The target is a DUF1844 domain-containing protein from a Marinimicrobia bacterium.

Target sequence: MTLQSGLTEDQLFDQLISSIVHTAWLALGRMKHPHTGKVETNLKQAAITIDMLDMLYKRLDRSLKPEEDAYLSSLLGELKDTYEEEIRRQSSGNSSDAPEANA

Starting nanobody, numbered sequentially along the chain: EVQLVESGGGLVQPGGSLRLSCAASGRTFSLNIMAWFRQAPGQEREFVAGIELEFGITLYADSVRGRFTNSRDNSKNTLYLQMNSLRAEDTAVYYCAALTENSIFKEQSEESYDYWGQGTLVTVSS

Modelled complex:
């Protein structure tokens, strides 16, 4: 099923979803960027990425294996909760992970 | 070829806190996911919390989300479970488990895990 041997459709789906999940956590400021080593928050990107994952979940609803459904539903809940937490952090006094301007 | 040893279990009052540790040794570079499962008397073993090891991405069972925190110390190959706001229903033997397959969809599936610790008992009682 691949241009290179060895990857099943299940493995390809895993890699696709893992990539989107990784991007969401990076944008939420919960992971270091692999090349820079820096933590950066981009809430517009986080919202778009979480919305993309939510859209995929809905479109694949009847095609998901039980373990895929369980993972995505739990993960989407966690991502949305974390997004709301980060919105609250930034609203209450600016992002704690943003560099301050007078240093 | 991977050994997992849990510690930190004990007796605690409702509302209290406890921290479990799982020390991993052997071919730990082959692991992709580590997780905590628990089994209460007369119950099936259930997923509690997991962590994907490359990026540190965590996943929690709904019953513990907000109360338990999974983390790790890469320099010591040690997984931690910080348990806060403990309740009687958290009483169980807690098992550390490790998965070599790189599949996030199998993180919650007990039958997919390759290595298991012996368990540590947590009792939440007044």
């Amino acid at each position: 099923m691949t241009l290179q041997s060895g990857l099943t459709e299940d493995q390809l789906f895993d890699q696709l979803i893992s990539s989107i999940v990784h991007t969401a956590w990076l944008a939420l400021g919960r992971m270091k960027h692999p090349h820079t080593g820096k933590v950066e928050t981009n809430l517009k990107q986080a919202a778009i990425t979480i919305d993309m994952l939510d859209m995929l979940y809905k479109r694949l609803d009847r095609s998901l294996k039980p373990e895929e459904d369980a993972y995505l539903s739990s993960l989407l809940g966690e991502l949305k909760d974390t997004y709301e937490e980060e919105i609250r952090r930034q609203s209450s006094g600016n992002s704690s992970d943003a560099p301050e301007a007078n240093a | 070829e991977v050994q997992l040893v849990e510690s930190g279990g004990g007796l605690v009052q409702p509302g209290g806190s406890l921290r479990l540790s799982c020390a991993a040794s052997g071919r730990t570079f082959s692991l992709n996911i580590m997780a905590w499962f628990r089994q209460a008397p007369g119950q099936e073993r259930e997923f509690v919390a997991g962590i994907e090891l490359e990026f540190g991405i965590t996943l929690y069972a709904d019953s513990v989300r907000g109360r338990f925190t999974n983390s790790r110390d890469n320099s010591k190959n040690t997984l931690y479970l910080q348990m806060n706001s403990l309740r009687a229903e958290d009483t169980a033997v807690y098992y550390c488990a490790a998965l070599t397959e790189n599949s996030i969809f199998k993180e919650q599936s007990e039958e997919s895990y390759d290595y298991w610790g012996q368990g540590t008992l947590v009792t939440v009682s007044s």

All structures and binding effects described here are computed predictions, not measurements.

## Asn102Pro

Does Asn102Pro, in the binder's CDR3, cost us anything in binding? No, predicted binding holds. Asparagine only grazes the target's Asp14, and proline does the same, so the loop seems to tolerate a more rigid residue here. The starting design remains the template, the best design so far, on which each mutant is built.

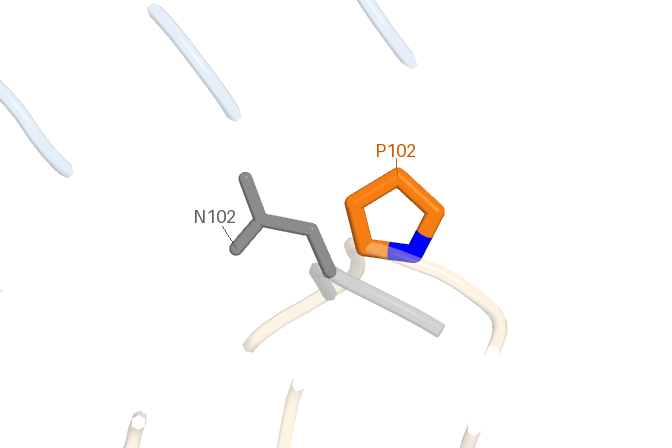
Asn102Pro has no target residue close enough to draw; close-ups show the old side chain in gray, the new in orange and target residues in blue. The close-ups each come from a single predicted structure, whose polar contacts are dashed; the text goes by what most predictions agree on, which may be fewer bonds.

## Phe29Ser

Is the CDR1 mutant Phe29Ser a better binder, a worse one, or equivalent? Equivalent, by prediction. Neither side chain makes steady contact with the target. The binder's Phe55 and Ile57 lose touch with the target's Met31, at no apparent cost. The template is unchanged.

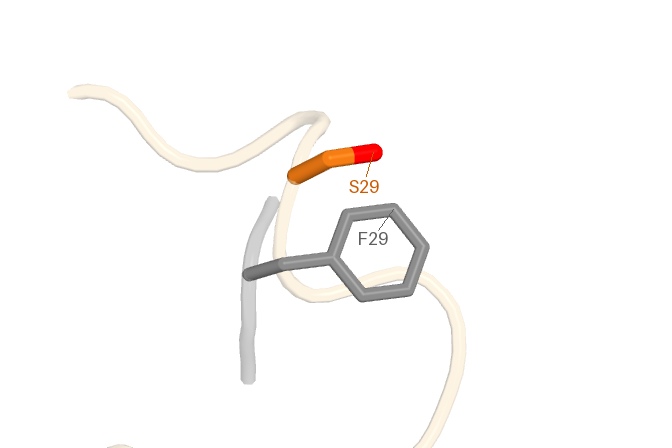
Phe29Ser, with no target residue near enough to show.

## Ser103Tyr

Would Ser103Tyr, in CDR3, count as an affinity-maturing change? Yes, it is predicted to mature affinity. Serine offers one hydrogen bond, to the target's Asp14. Tyrosine bonds to Asp14 through its backbone, packs against Asp10 and Asp14, and reaches Glu68 with another hydrogen bond. A long, neutral side chain with a hydroxyl tip probably suits this acidic patch.

Next door, the binder's Ile104 trades contact with the target's Ile17 and Ser18 for packing on Asp14. This mutant becomes the template.

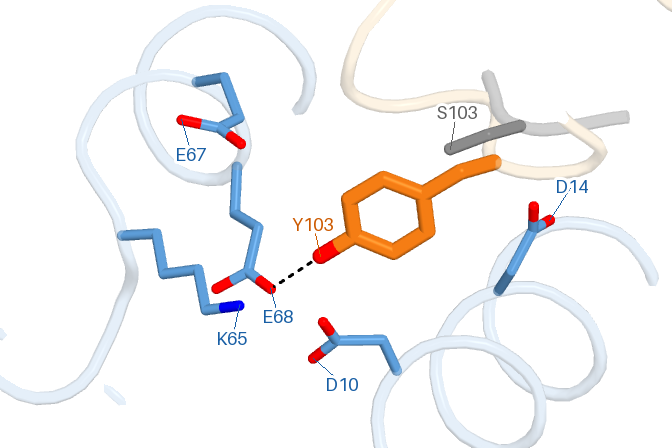
Ser103Tyr beside the target's Asp10, Asp14, Lys65, Glu67 and Glu68.

## Phe105Leu

Would the binder bind better or worse after Phe105Leu? Far worse, the prediction says. This CDR3 phenylalanine sits among the target's Phe13, Asp14, Ile17, Glu67, Glu68, Tyr71 and Leu72. With leucine, no reliable binding arrangement emerges. The smaller side chain may be unable to fill this partly hydrophobic site, and the template keeps its ring.

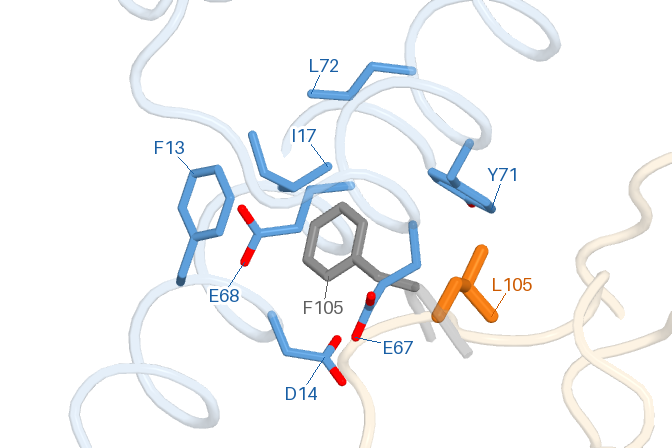
Phe105Leu, laid onto the template's pose, among target residues including Phe13, Ile17, Tyr71 and Leu72.

## Gln108Arg

Should we expect Gln108Arg to leave binding intact, or change it? Expect a large change for the worse. In the template, this CDR3 glutamine only brushes the target's Ala70, Tyr71 and Ser74, yet the mutant cannot be placed on the target with confidence. Such light contacts do not explain the loss, though arginine's length or charge may fit poorly. Glutamine stays.

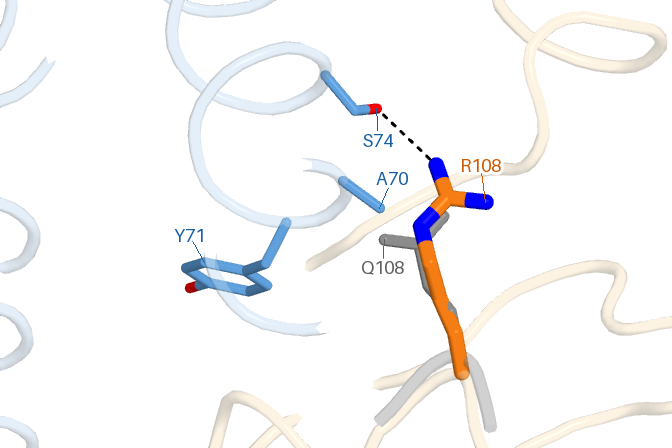
Gln108Arg near the target's Ala70, Tyr71 and Ser74.

## Tyr103Lys

Is there a price for Tyr103Lys? Yes, a steep one in predicted binding, and the mutant's position on the target is uncertain. Lysine might seem a natural partner for the target's Asp10, Asp14 and Glu68. However, tyrosine's packing and hydrogen bonding apparently matter more than an opposite charge, so the template retains Tyr103.

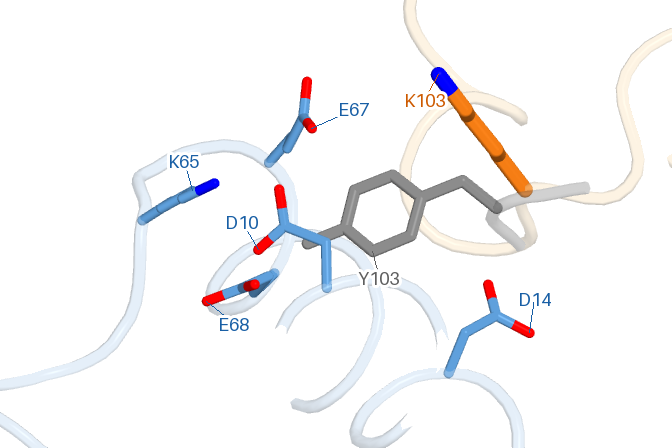
Tyr103Lys with the target's Asp10, Asp14, Lys65, Glu67 and Glu68.

## Phe55Leu

How does the CDR2 mutant Phe55Leu rate: better, worse or equivalent? It is a better binder in the prediction. Phenylalanine rests on the target's His22 alone, while leucine touches both His22 and Ser18. Its branched shape may sit more snugly against this helix than a flat ring does. In CDR3, the binder's Lys106 also gains contact with the target's Glu67. Leu55 joins Tyr103 in the template.

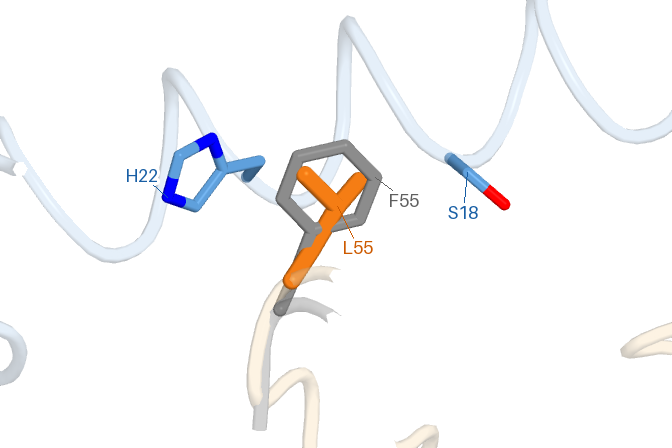
Phe55Leu against the target's Ser18 and His22.

## Glu107Ile

Does Glu107Ile, in CDR3, mature affinity? Yes, computed affinity improves. Glutamate hardly reaches the target's Tyr71, whereas isoleucine packs against it. A hydrocarbon side chain is a plausible partner for that ring, and shedding a negative charge may help near so acidic a surface. The binder's Phe105 picks up the target's Leu72, while Ile104 stops packing on Asp14. This change is carried forward.

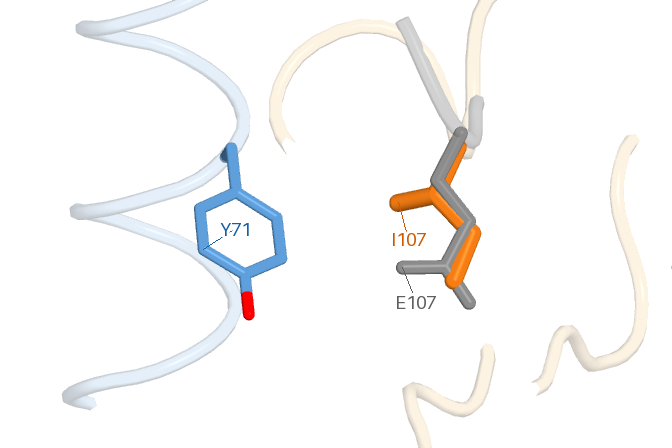
Glu107Ile next to the target's Tyr71.

## Leu55Thr

Does the nanobody bind better or worse after Leu55Thr? Much worse, as modelled. Threonine keeps the target's His22 but swaps Ser18 for Met31. The binder's Ile57 shifts too, from the target's Ser18 and Val21 toward Trp25 and Met31. Binder Glu52 gains a hydrogen bond to target His22, but binder Tyr103 loses its bond to Glu68. Threonine is perhaps too short and polar to seat CDR2 as leucine does, and the template keeps Leu55.

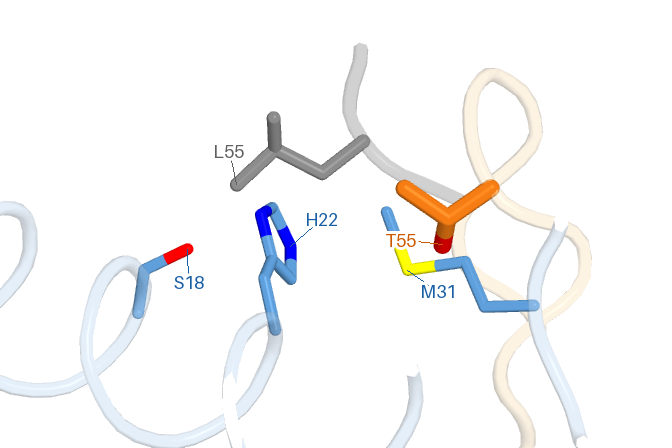
Leu55Thr with the target's Ser18, His22 and Met31.

## Lys106Tyr

Will Lys106Tyr leave binding intact, or alter it? It should leave it intact, by prediction. Lysine and tyrosine both lean on the target's Glu67, which suggests that this CDR3 position does not need a positive charge. With nothing gained, the template keeps lysine.

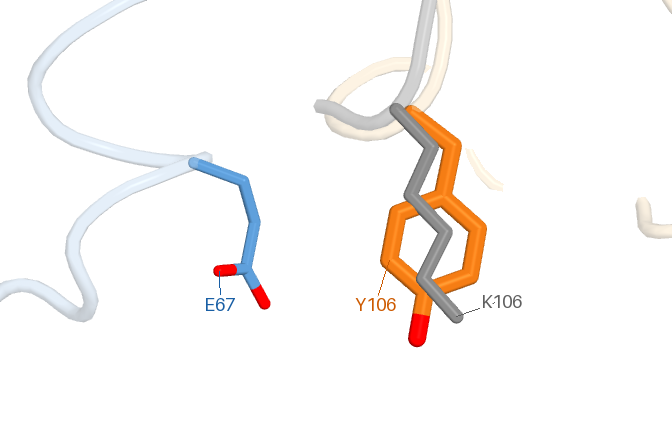
Lys106Tyr beside the target's Glu67.

## Leu55Phe

Does Leu55Phe cost anything? Yes, predicted binding falls. The restored ring touches the target's His22 but gives up Ser18. This mirrors the earlier comparison, now with Ile107 present, and supports the idea that leucine's shape fits best of the three tried. The template stands.

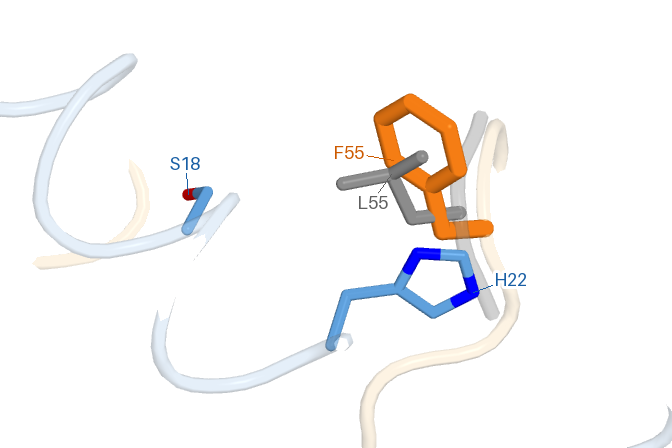
Leu55Phe near the target's Ser18 and His22.

## Asn102Asp

Is the Asn102Asp mutant better, worse or equivalent? The prediction makes it equivalent. Where asparagine skims the target's Asp14, aspartate places a like charge close to it. Any repulsion seems to matter little, perhaps because the position lies at the edge of the interface. The change is not adopted.

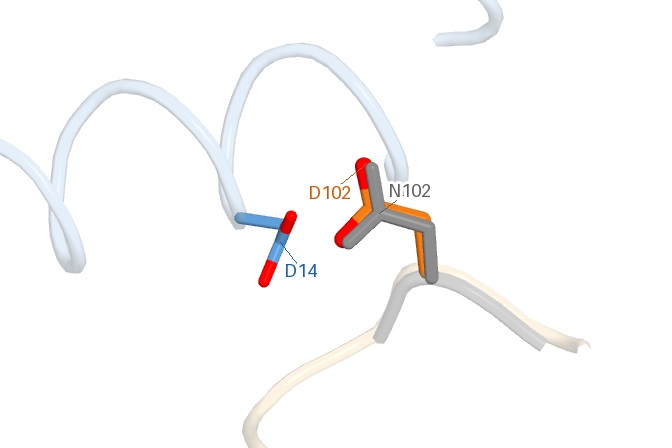
Asn102Asp near the target's Asp14.

## Ile57Tyr

Would Ile57Tyr, in CDR2, be an affinity-maturing change? No, it sharply erodes predicted affinity. Isoleucine lies against the target's Ser18, Val21 and His22. Tyrosine keeps only Val21 and reaches Trp25 instead, while the binder's Leu55 loses its contact with Ser18. The larger ring probably displaces the loop from its close fit, so isoleucine stays.

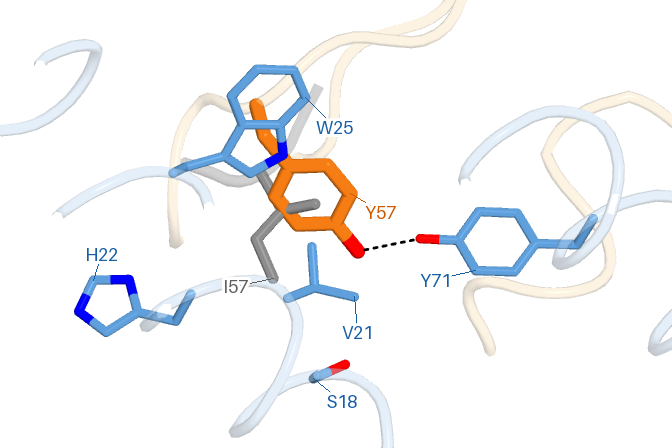
Ile57Tyr among the target's Ser18, Val21, His22, Trp25 and Tyr71.

## Lys106Arg

Would the binder hold the target more tightly or less after Lys106Arg? Neither; binding is predicted to be similar. Arginine turns lysine's simple contact with the target's Glu67 into a salt bridge, while the binder's Phe105 loses touch with the target's Leu72. Together with the tyrosine mutant, this suggests that charge counts for little here. The template does not change.

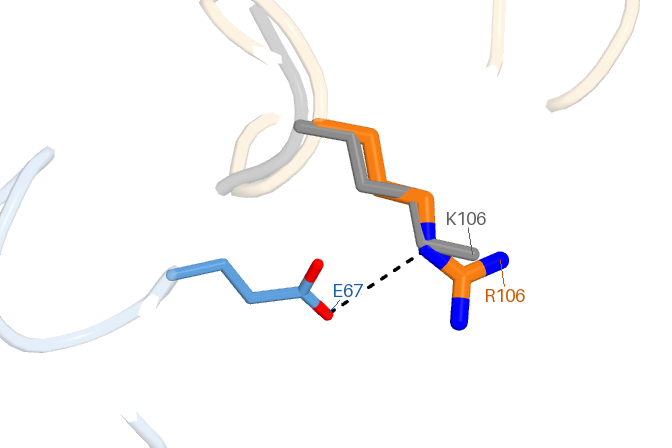
Lys106Arg facing the target's Glu67.

## Ile104Leu

Should we expect binding to stay the same after Ile104Leu, in CDR3? No, expect it to change greatly for the worse. Leucine keeps the backbone hydrogen bond to the target's Asp14 and the packing on Tyr71, and even adds Ser18. The binder's Phe105 also gains a backbone bond to Asp14.

However, binder Leu55 loses the target's Ser18, and binder Tyr103 loses its hydrogen bond to Glu68. Moving the side chain's branch point may be enough to unsettle both loops. The template retains isoleucine.

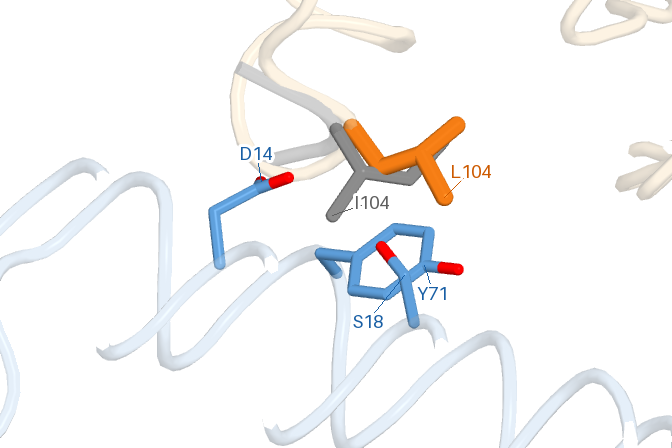
Ile104Leu with the target's Asp14, Ser18 and Tyr71.

## Phe105Leu on the current template

Does Phe105Leu cost anything with Leu55 and Ile107 in place? Yes, much of the predicted binding is lost. Leucine still touches the target's Phe13, Asp14, Ile17, Glu68 and Tyr71, and adds a backbone hydrogen bond to Asp14, but it misses Glu67 and Leu72.

The binder's Tyr103 gains contact with the target's Gln11 but loses its bond to Glu68, and binder Leu55 slips off Ser18. Both templates thus seem to need the full aromatic ring, and Phe105 stays.

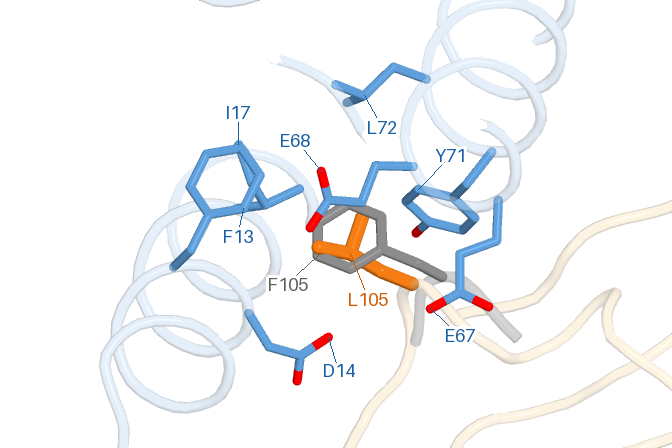
Phe105Leu among target residues including Phe13, Ile17, Glu67, Tyr71 and Leu72.

## What this target wants

The best design overall is Phe55Leu/Ser103Tyr/Glu107Ile, which has a confidently modelled interface and is predicted to bind far better than the starting nanobody.

Its sequence: EVQLVESGGGLVQPGGSLRLSCAASGRTFSLNIMAWFRQAPGQEREFVAGIELELGITLYADSVRGRFTNSRDNSKNTLYLQMNSLRAEDTAVYYCAALTENYIFKIQSEESYDYWGQGTLVTVSS

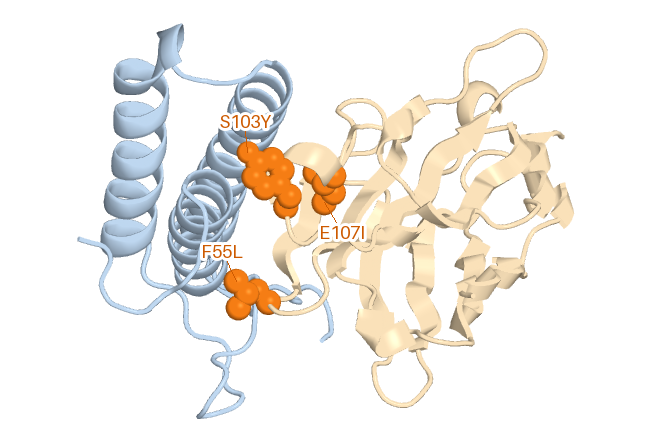
The final complex, with the target in pale blue, the binder in pale orange and the side chains changed by Phe55Leu/Ser103Tyr/Glu107Ile as orange spheres.

The predictions favor a CDR3 built around Phe105, whose ring lies among the target's Phe13, Ile17, Tyr71 and Leu72. They favor isoleucine at binder positions 104 and 107 against the target's Tyr71, and tyrosine at 103 for the acidic patch of Asp10, Asp14 and Glu68. At 108 they prefer glutamine, which in the final design hydrogen bonds to the target's Ser74 and the backbone of Ala70.

In CDR2, they favor medium-sized aliphatic residues, Leu55 and Ile57, against the target's Ser18, Val21 and His22. The binder's Leu59, Tyr60 and Arg65 extend the interface along the target helix from Tyr71 to Asp81, though no mutant tests them. Binder positions 29, 102 and 106 tolerate the changes tried.

The predictions argue against rings at 55 or 57, threonine at 55, leucine at 104 or 105, and the positive charges tried at 103 and 108. Acidic as this target is, they favor a close fit over added opposite charge.